# Fitting a minibinder to a Bacillus DUF4046 protein

How can a small protein cover greasy side chains while also accommodating the charges around them? That is the problem posed by this site on a DUF4046 domain-containing protein from Bacillus, where isoleucine, leucine, methionine and proline lie among lysines and arginines, on both helices and loops. The sequence shown may be just one domain of the protein.

Target: MQIKAITIEEIYQEILDGKRIRFPPNTWKLDKNNEMAKRVTRYLVTNILNWNEEEIKQNWNNALIAKYRLRGVLKHKYENSPYGMINDLYPNRFKEWEFKMTPLNFWTKKKPYNY

Starting binder: QELEEMIAKLKALMANGGDSAEVTERAFQVLVHLWDQGDMEAYDRVFKMVYGDDDDDDDDDYYRRQAA

The binder has 68 residues, and its second and third helices supply most of the starting interface. Every structure and binding effect here is computed by a predictive model, not measured. Each design adds one or more replacements to the template, meaning the best design so far, and is compared with it.

## 1. Q1P/Y51N/Y62A

What happens when binder Tyr51 in helix 3 becomes asparagine, together with replacements at the N-terminus and in the tail?

Prediction: The design comes out ahead and becomes the template. Tyr51 lay against target Lys29 and Lys32, whereas Asn51 hydrogen-bonds to Lys32. Ala62 gives up the tyrosine's contact with target Asn26, position 1 remains unengaged, and binder Phe28 now reaches target Thr27. A small polar group may suit this lysine-rich edge, but the three replacements arrive together, so none can take the credit.

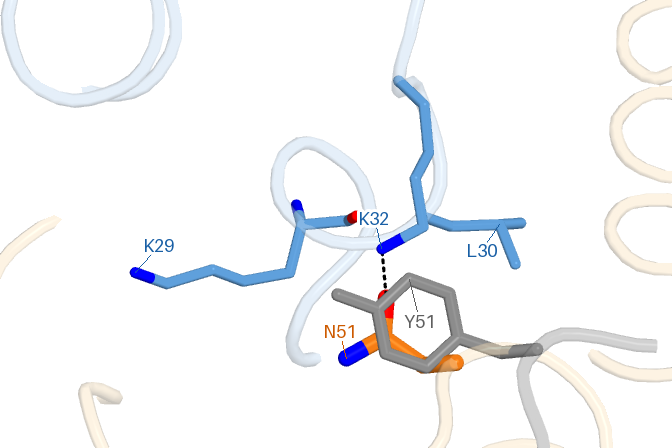
Y51N near target Lys29, Leu30 and Lys32, with the old side chain gray, the new one orange and target residues blue. In every panel, a dashed line is a polar contact in that particular model; the discussion ignores those that don't recur across predictions.

## 2. D57G

What follows from replacing Asp57, in the binder's acidic tail, with glycine?

Prediction: Binding is essentially unchanged, and the template stays. Asp57 rests against target Lys29 and forms a salt bridge with it. Glycine keeps neither interaction, while binder Tyr63 finds target Pro25. An ion pair on a flexible tail may be worth little, or the new contact may offset its loss.

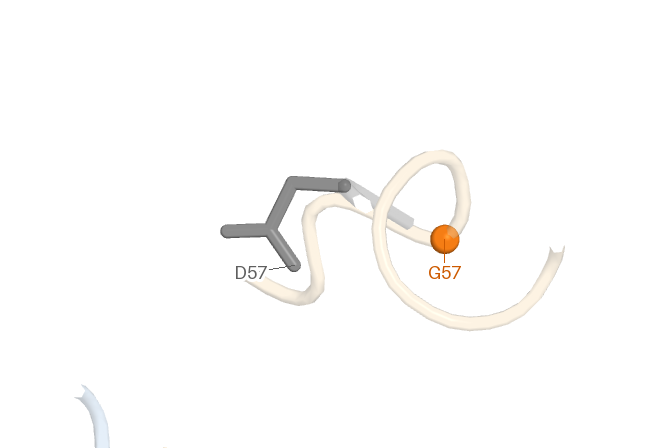
D57G, with the old binder overlaid on the new pose and no target residue near enough to draw.

## 3. E25K

How does the complex respond to a charge reversal at binder Glu25 in helix 2?

Prediction: The design finishes level with the template and is not kept. The salt bridge to target Arg39 disappears, Lys25 finds no lasting partner, and binder Phe28 loses target Thr27. Meanwhile, binder Glu2 hydrogen-bonds to the backbone of target Ile3, and the tail's Asp58 and Asp59 meet target Lys75 and Arg22, respectively. The original bridge appears dispensable, although these gains could mask a cost.

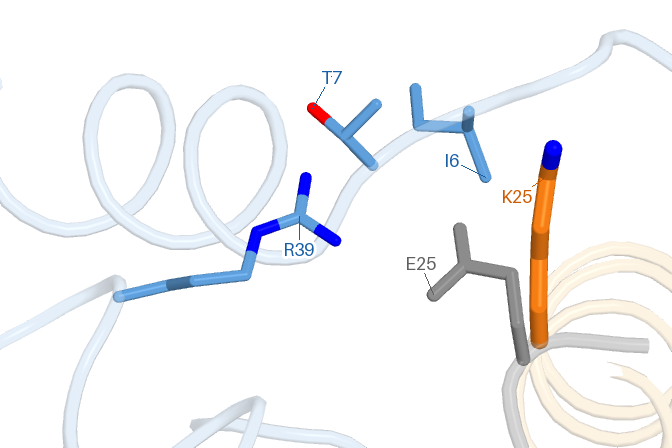
E25K beside target Ile6, Thr7 and Arg39.

## 4. Y63Q

Does it matter whether binder position 63, in the tail, is aromatic or simply polar?

Prediction: Y63Q makes no appreciable difference to binding, so the template is retained. Neither tyrosine nor glutamine stays in touch with the target, which suggests that the ring has little interfacial work to do.

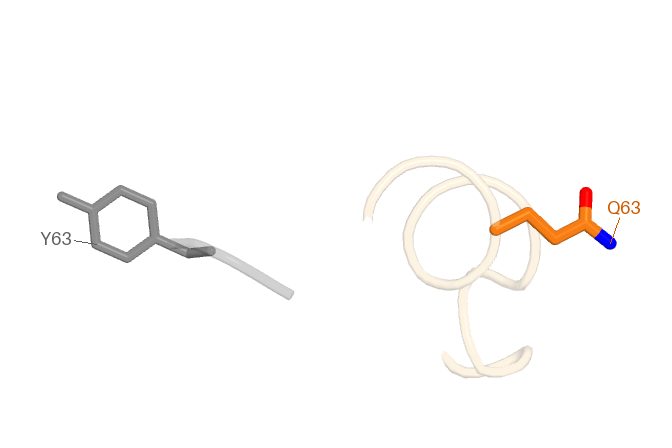
Y63Q, with the old binder overlaid on the new pose and no target residue within drawing range.

## 5. E25Q/F28Q/Y63D

What is the effect of two glutamines in the binder's helix 2, combined with an aspartate in its tail?

Prediction: Modelled binding is far weaker, and the design is dropped. No reliable placement of the binder emerges, so new contacts cannot be described. In the template, Glu25 pairs with target Arg39, Tyr63 is free, and Phe28 nestles among target Ile8, Ile11, Pro24, Thr27, Leu30 and Met36. Since positions 25 and 63 have tolerated other replacements, exchanging that ring for a polar amide is the likeliest cause, though this design does not isolate it.

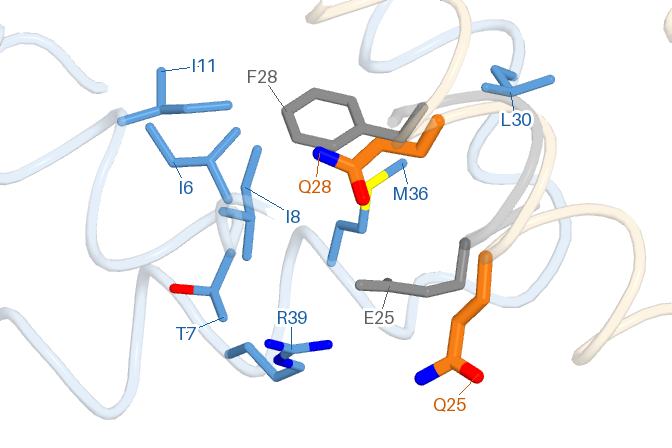
F28Q and E25Q with target Ile6, Thr7, Ile8, Ile11, Leu30, Met36 and Arg39.

## 6. E2T

How does threonine compare with glutamate at position 2, in the binder's N-terminal loop?

Prediction: E2T is predicted to stabilize the complex and is carried forward. Glu2 leaned on target Ile3, whereas Thr2 lies against target Met1. Binder Leu3 now contacts Ile3, and binder Pro1 makes a backbone-to-backbone hydrogen bond with that same residue. A shorter, uncharged side chain plausibly lets the two N-terminal segments settle together.

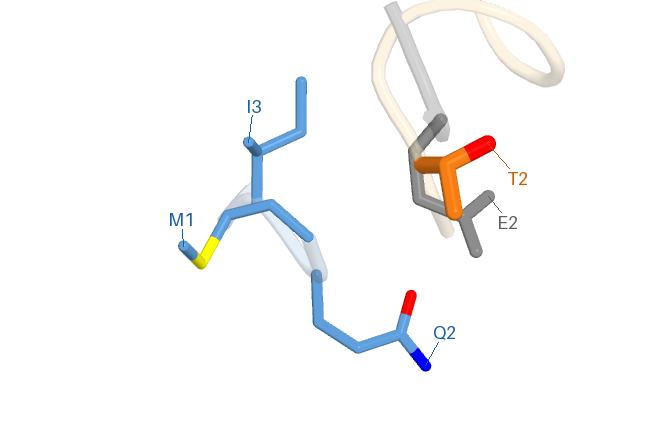
E2T alongside target Met1, Gln2 and Ile3.

## 7. V23I

What does one extra methylene do at binder Val23 in helix 2?

Prediction: Binding holds steady, and the template remains. Neither valine nor isoleucine maintains a target contact here, so the added carbon presumably has no target surface to cover.

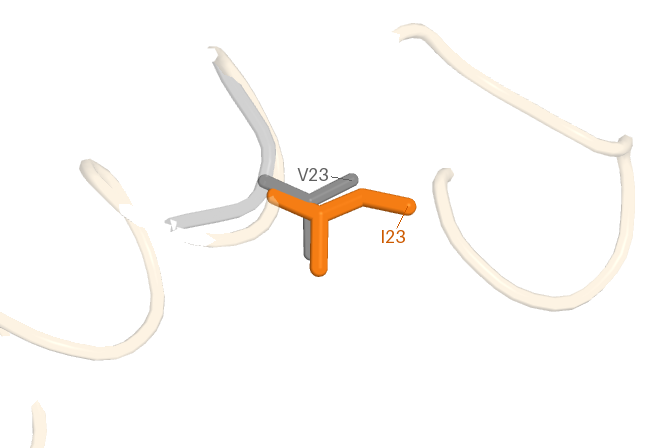
V23I, with no target residue close enough to show.

## 8. T24V

What if binder Thr24 in helix 2 trades its hydroxyl for a methyl group?

Prediction: The two designs are about even, so valine is not adopted. Both side chains sit against target Leu30 and Met36. Their branched shapes are nearly identical, and that shape may matter more here than polarity.

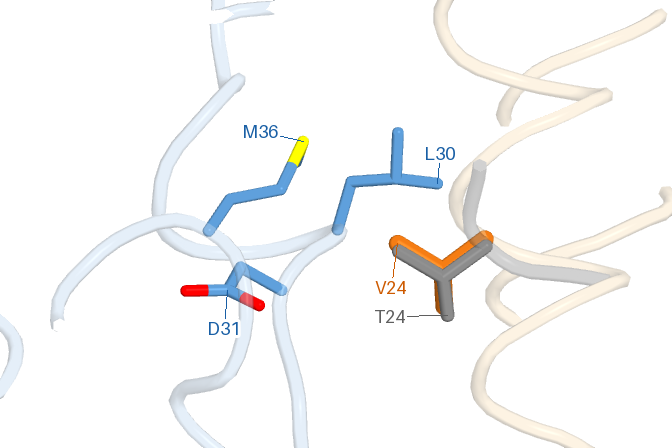
T24V next to target Leu30, Asp31 and Met36.

## 9. Y63W

How does the binder fare with a larger aromatic ring at tail position 63?

Prediction: Y63W neither stabilizes nor destabilizes the complex noticeably, and the template stands. The binder's placement shifts, but tryptophan, like tyrosine, forms no persistent contact. Together with the glutamine result, this suggests a position that contributes little to the interface.

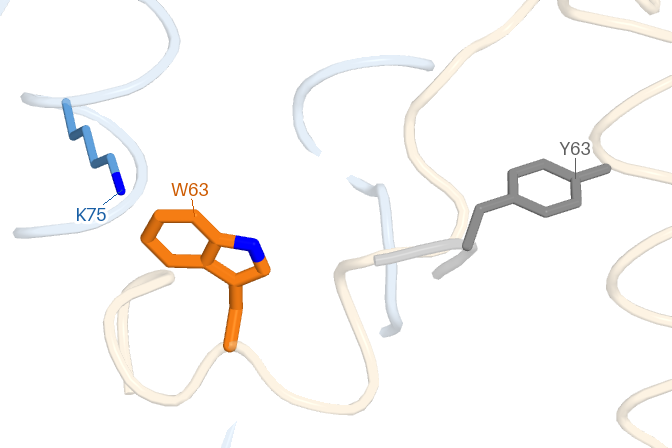
Y63W and target Lys75, with the old binder overlaid on the new pose.

## 10. D53G

What comes of removing the side chain of binder Asp53, in the loop after helix 3?

Prediction: Computed binding is much the same, and the replacement is left behind. Neither aspartate nor glycine holds on to the target. Despite the site's many basic residues, this unpaired negative charge seems to add little.

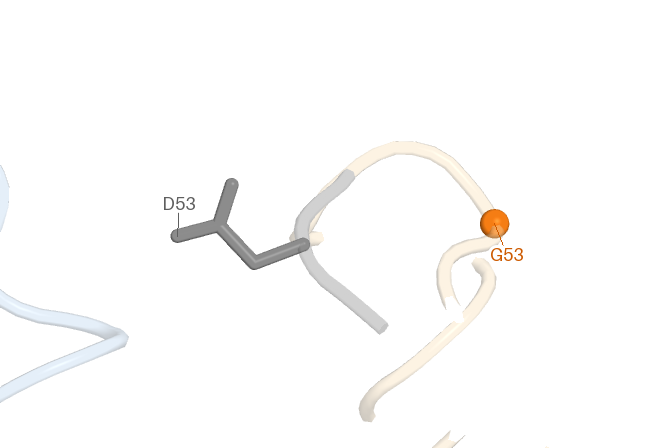
D53G, with the old binder overlaid on the new pose and no target residue nearby to draw.

## 11. L31K

What happens when lysine takes the place of binder Leu31 in helix 2?

Prediction: The design falls far behind and is discarded. Leu31 fits against target Leu30, but lysine only grazes Pro25, Asn26 and Leu30. Binder Phe47 also loses Leu30, and the hydrogen bond from binder Ser20 to target Asn33 disappears. A new bond from binder Asn51 to the backbone of target Lys29 does not make up for this. The charge probably disrupts the nonpolar cluster around Leu30.

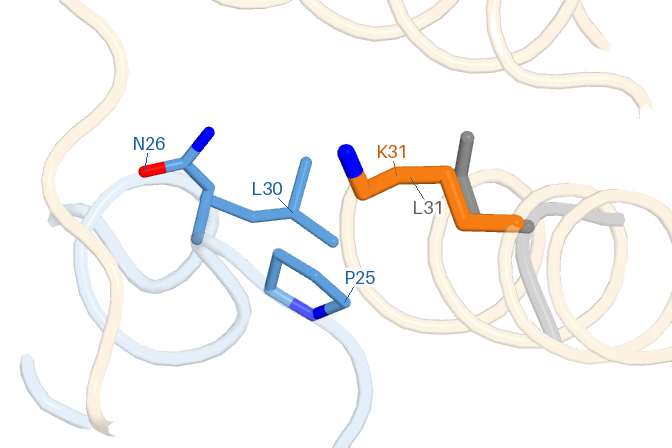
L31K near target Pro25, Asn26 and Leu30.

## 12. H33V

How does valine compare with histidine at binder position 33 in helix 2?

Prediction: With H33V, predicted binding is stronger, and this design becomes the template. His33 touches target Ile3 and hydrogen-bonds to the backbone of target Lys4, while valine keeps only the Ile3 contact. Elsewhere, binder Leu3 leaves Ile3, and the backbone of binder Asn51 gains a hydrogen bond to target Lys32. A compact nonpolar group may be a better partner for isoleucine, though the contacts alone do not clearly explain the gain.

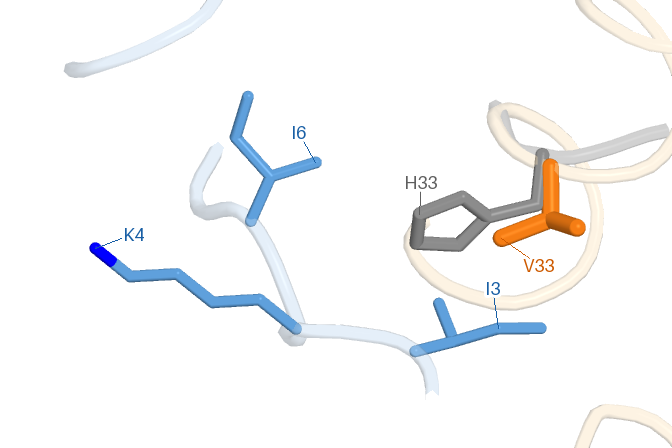
H33V with target Ile3, Lys4 and Ile6.

## 13. M6E/A21F/Q66F

What results from placing glutamate in the binder's helix 1 and phenylalanines in its helix 2 and tail?

Prediction: The combination destabilizes the modelled complex and is not kept. Glu6 meets target Ile3, as methionine did. Ala21 only brushed target Glu35, whereas Phe21 presses against Lys32, Asn33 and Glu35. Position 66 stays unengaged. Binder Thr2 and Leu3 gain contacts with target Met1, and binder Asn51 exchanges its backbone hydrogen bond to Lys32 for a side-chain one. A charge beside isoleucine or a greasy ring among polar residues could each be costly, but their effects cannot be separated.

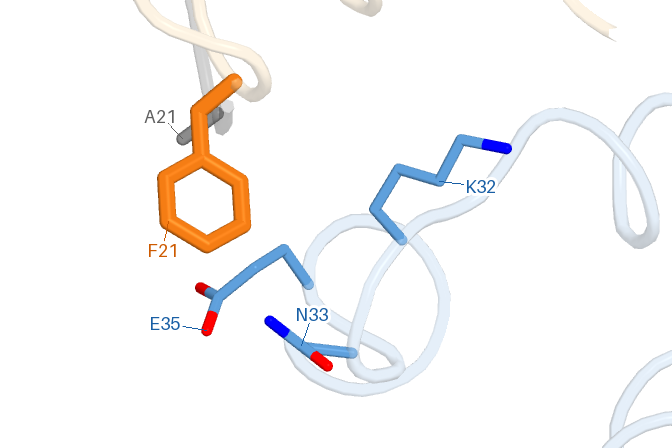
A21F beside target Lys32, Asn33 and Glu35.

## 14. F28E

What does glutamate do at binder position 28 in helix 2 when nothing else changes?

Prediction: Binding is expected to be much weaker, so the template is unchanged. Phe28 is surrounded by target Thr7, Ile8, Ile11, Pro24, Thr27 and Met36; with glutamate, the model cannot settle on a dependable arrangement. A carboxylate would be costly to bury in this largely nonpolar pocket and could not fill it as the ring does. This supports the earlier suspicion about F28Q.

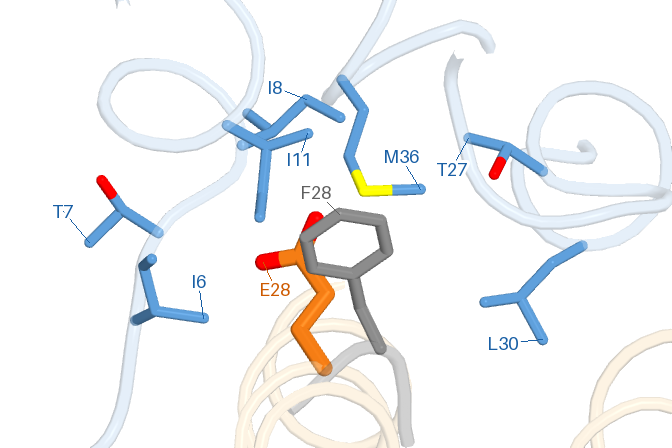
F28E overlaid on the earlier design's pose, with target Ile6, Thr7, Ile8, Ile11, Thr27, Leu30 and Met36.

## 15. Y43W

How does tryptophan compare with tyrosine at binder position 43 in helix 3?

Prediction: Y43W comes out a long way behind and is set aside. Tyr43 lies against target Pro24 and Pro25 and hydrogen-bonds to the Pro25 backbone. Tryptophan contacts Pro25 and Asn26 but loses both that bond and Pro24. Binder Trp35 loses Pro24 as well. The bulkier ring, lacking tyrosine's hydroxyl, seems to spoil the fit around the proline pair.

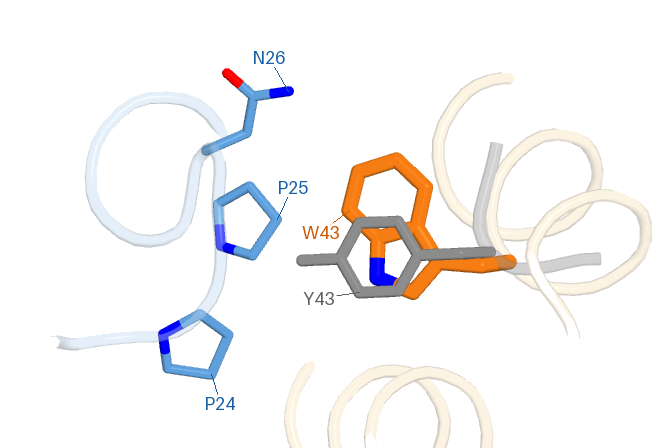
Y43W by target Pro24, Pro25 and Asn26.

## 16. V32I

What is the effect of lengthening binder Val32, in helix 2, to isoleucine?

Prediction: The modelled binding weakens, and valine is retained. Isoleucine keeps the contacts with target Ile6 and Ile11 and adds Pro24. Binder Gln29 gains a hydrogen bond to the backbone of target Ile6, but binder Phe28 loses target Thr27. The extra bulk may nudge the neighbouring ring out of position, so a broader set of contacts need not mean a better fit.

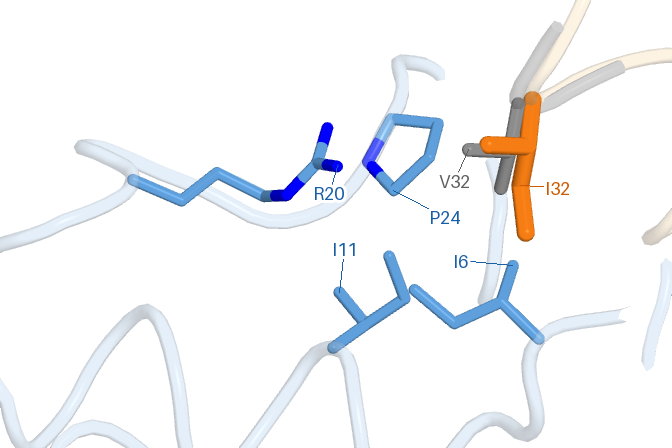
V32I among target Ile6, Ile11, Arg20 and Pro24.

## The resulting binder

The best design overall is design 12, which carries Q1P/E2T/H33V/Y51N/Y62A. Its predicted binding is far stronger than that of the starting binder, and its interface is modelled with confidence.

Final binder: PTLEEMIAKLKALMANGGDSAEVTERAFQVLVVLWDQGDMEAYDRVFKMVNGDDDDDDDDDAYRRQAA

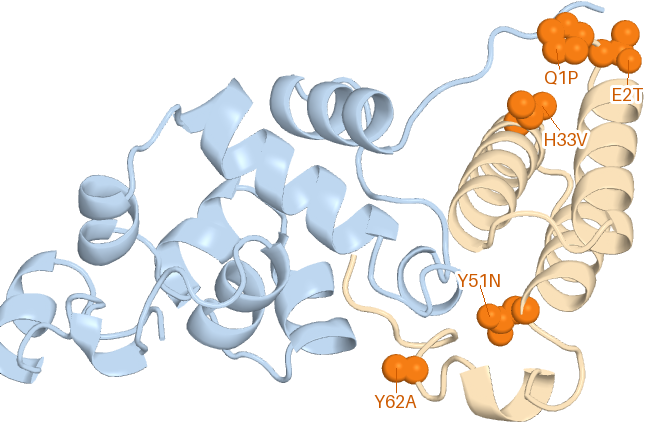
The final complex, with the target pale blue, the binder pale orange and side chains that differ from the start as orange spheres.

## What the target wants

The predictions favor a closely fitted nonpolar centre. Binder position 28 needs a hydrophobic side chain such as phenylalanine for the pocket around target Ile8, Ile11, Pro24 and Met36. Position 31 favors leucine against target Leu30, position 32 prefers valine to isoleucine, and position 43 favors tyrosine, which both covers the target's proline pair and bonds to its backbone. Binder Trp35, Phe47 and Val50, along with the salt bridge from binder Asp36 to target Arg20, persist in the final interface but remain untested.

Near the target's N-terminus, the predictions favor small, uncharged binder residues: threonine at 2 and valine at 33. Asparagine at 51 is compatible with target Lys32, although its benefit is not isolated. Binder position 24 accepts threonine or valine, while the tested charges at 25, 53 and 57 and the ring at 63 appear individually dispensable. Avoid charge at binder positions 28 and 31, probably polar amides at 28 too, and extra bulk at 32 and 43.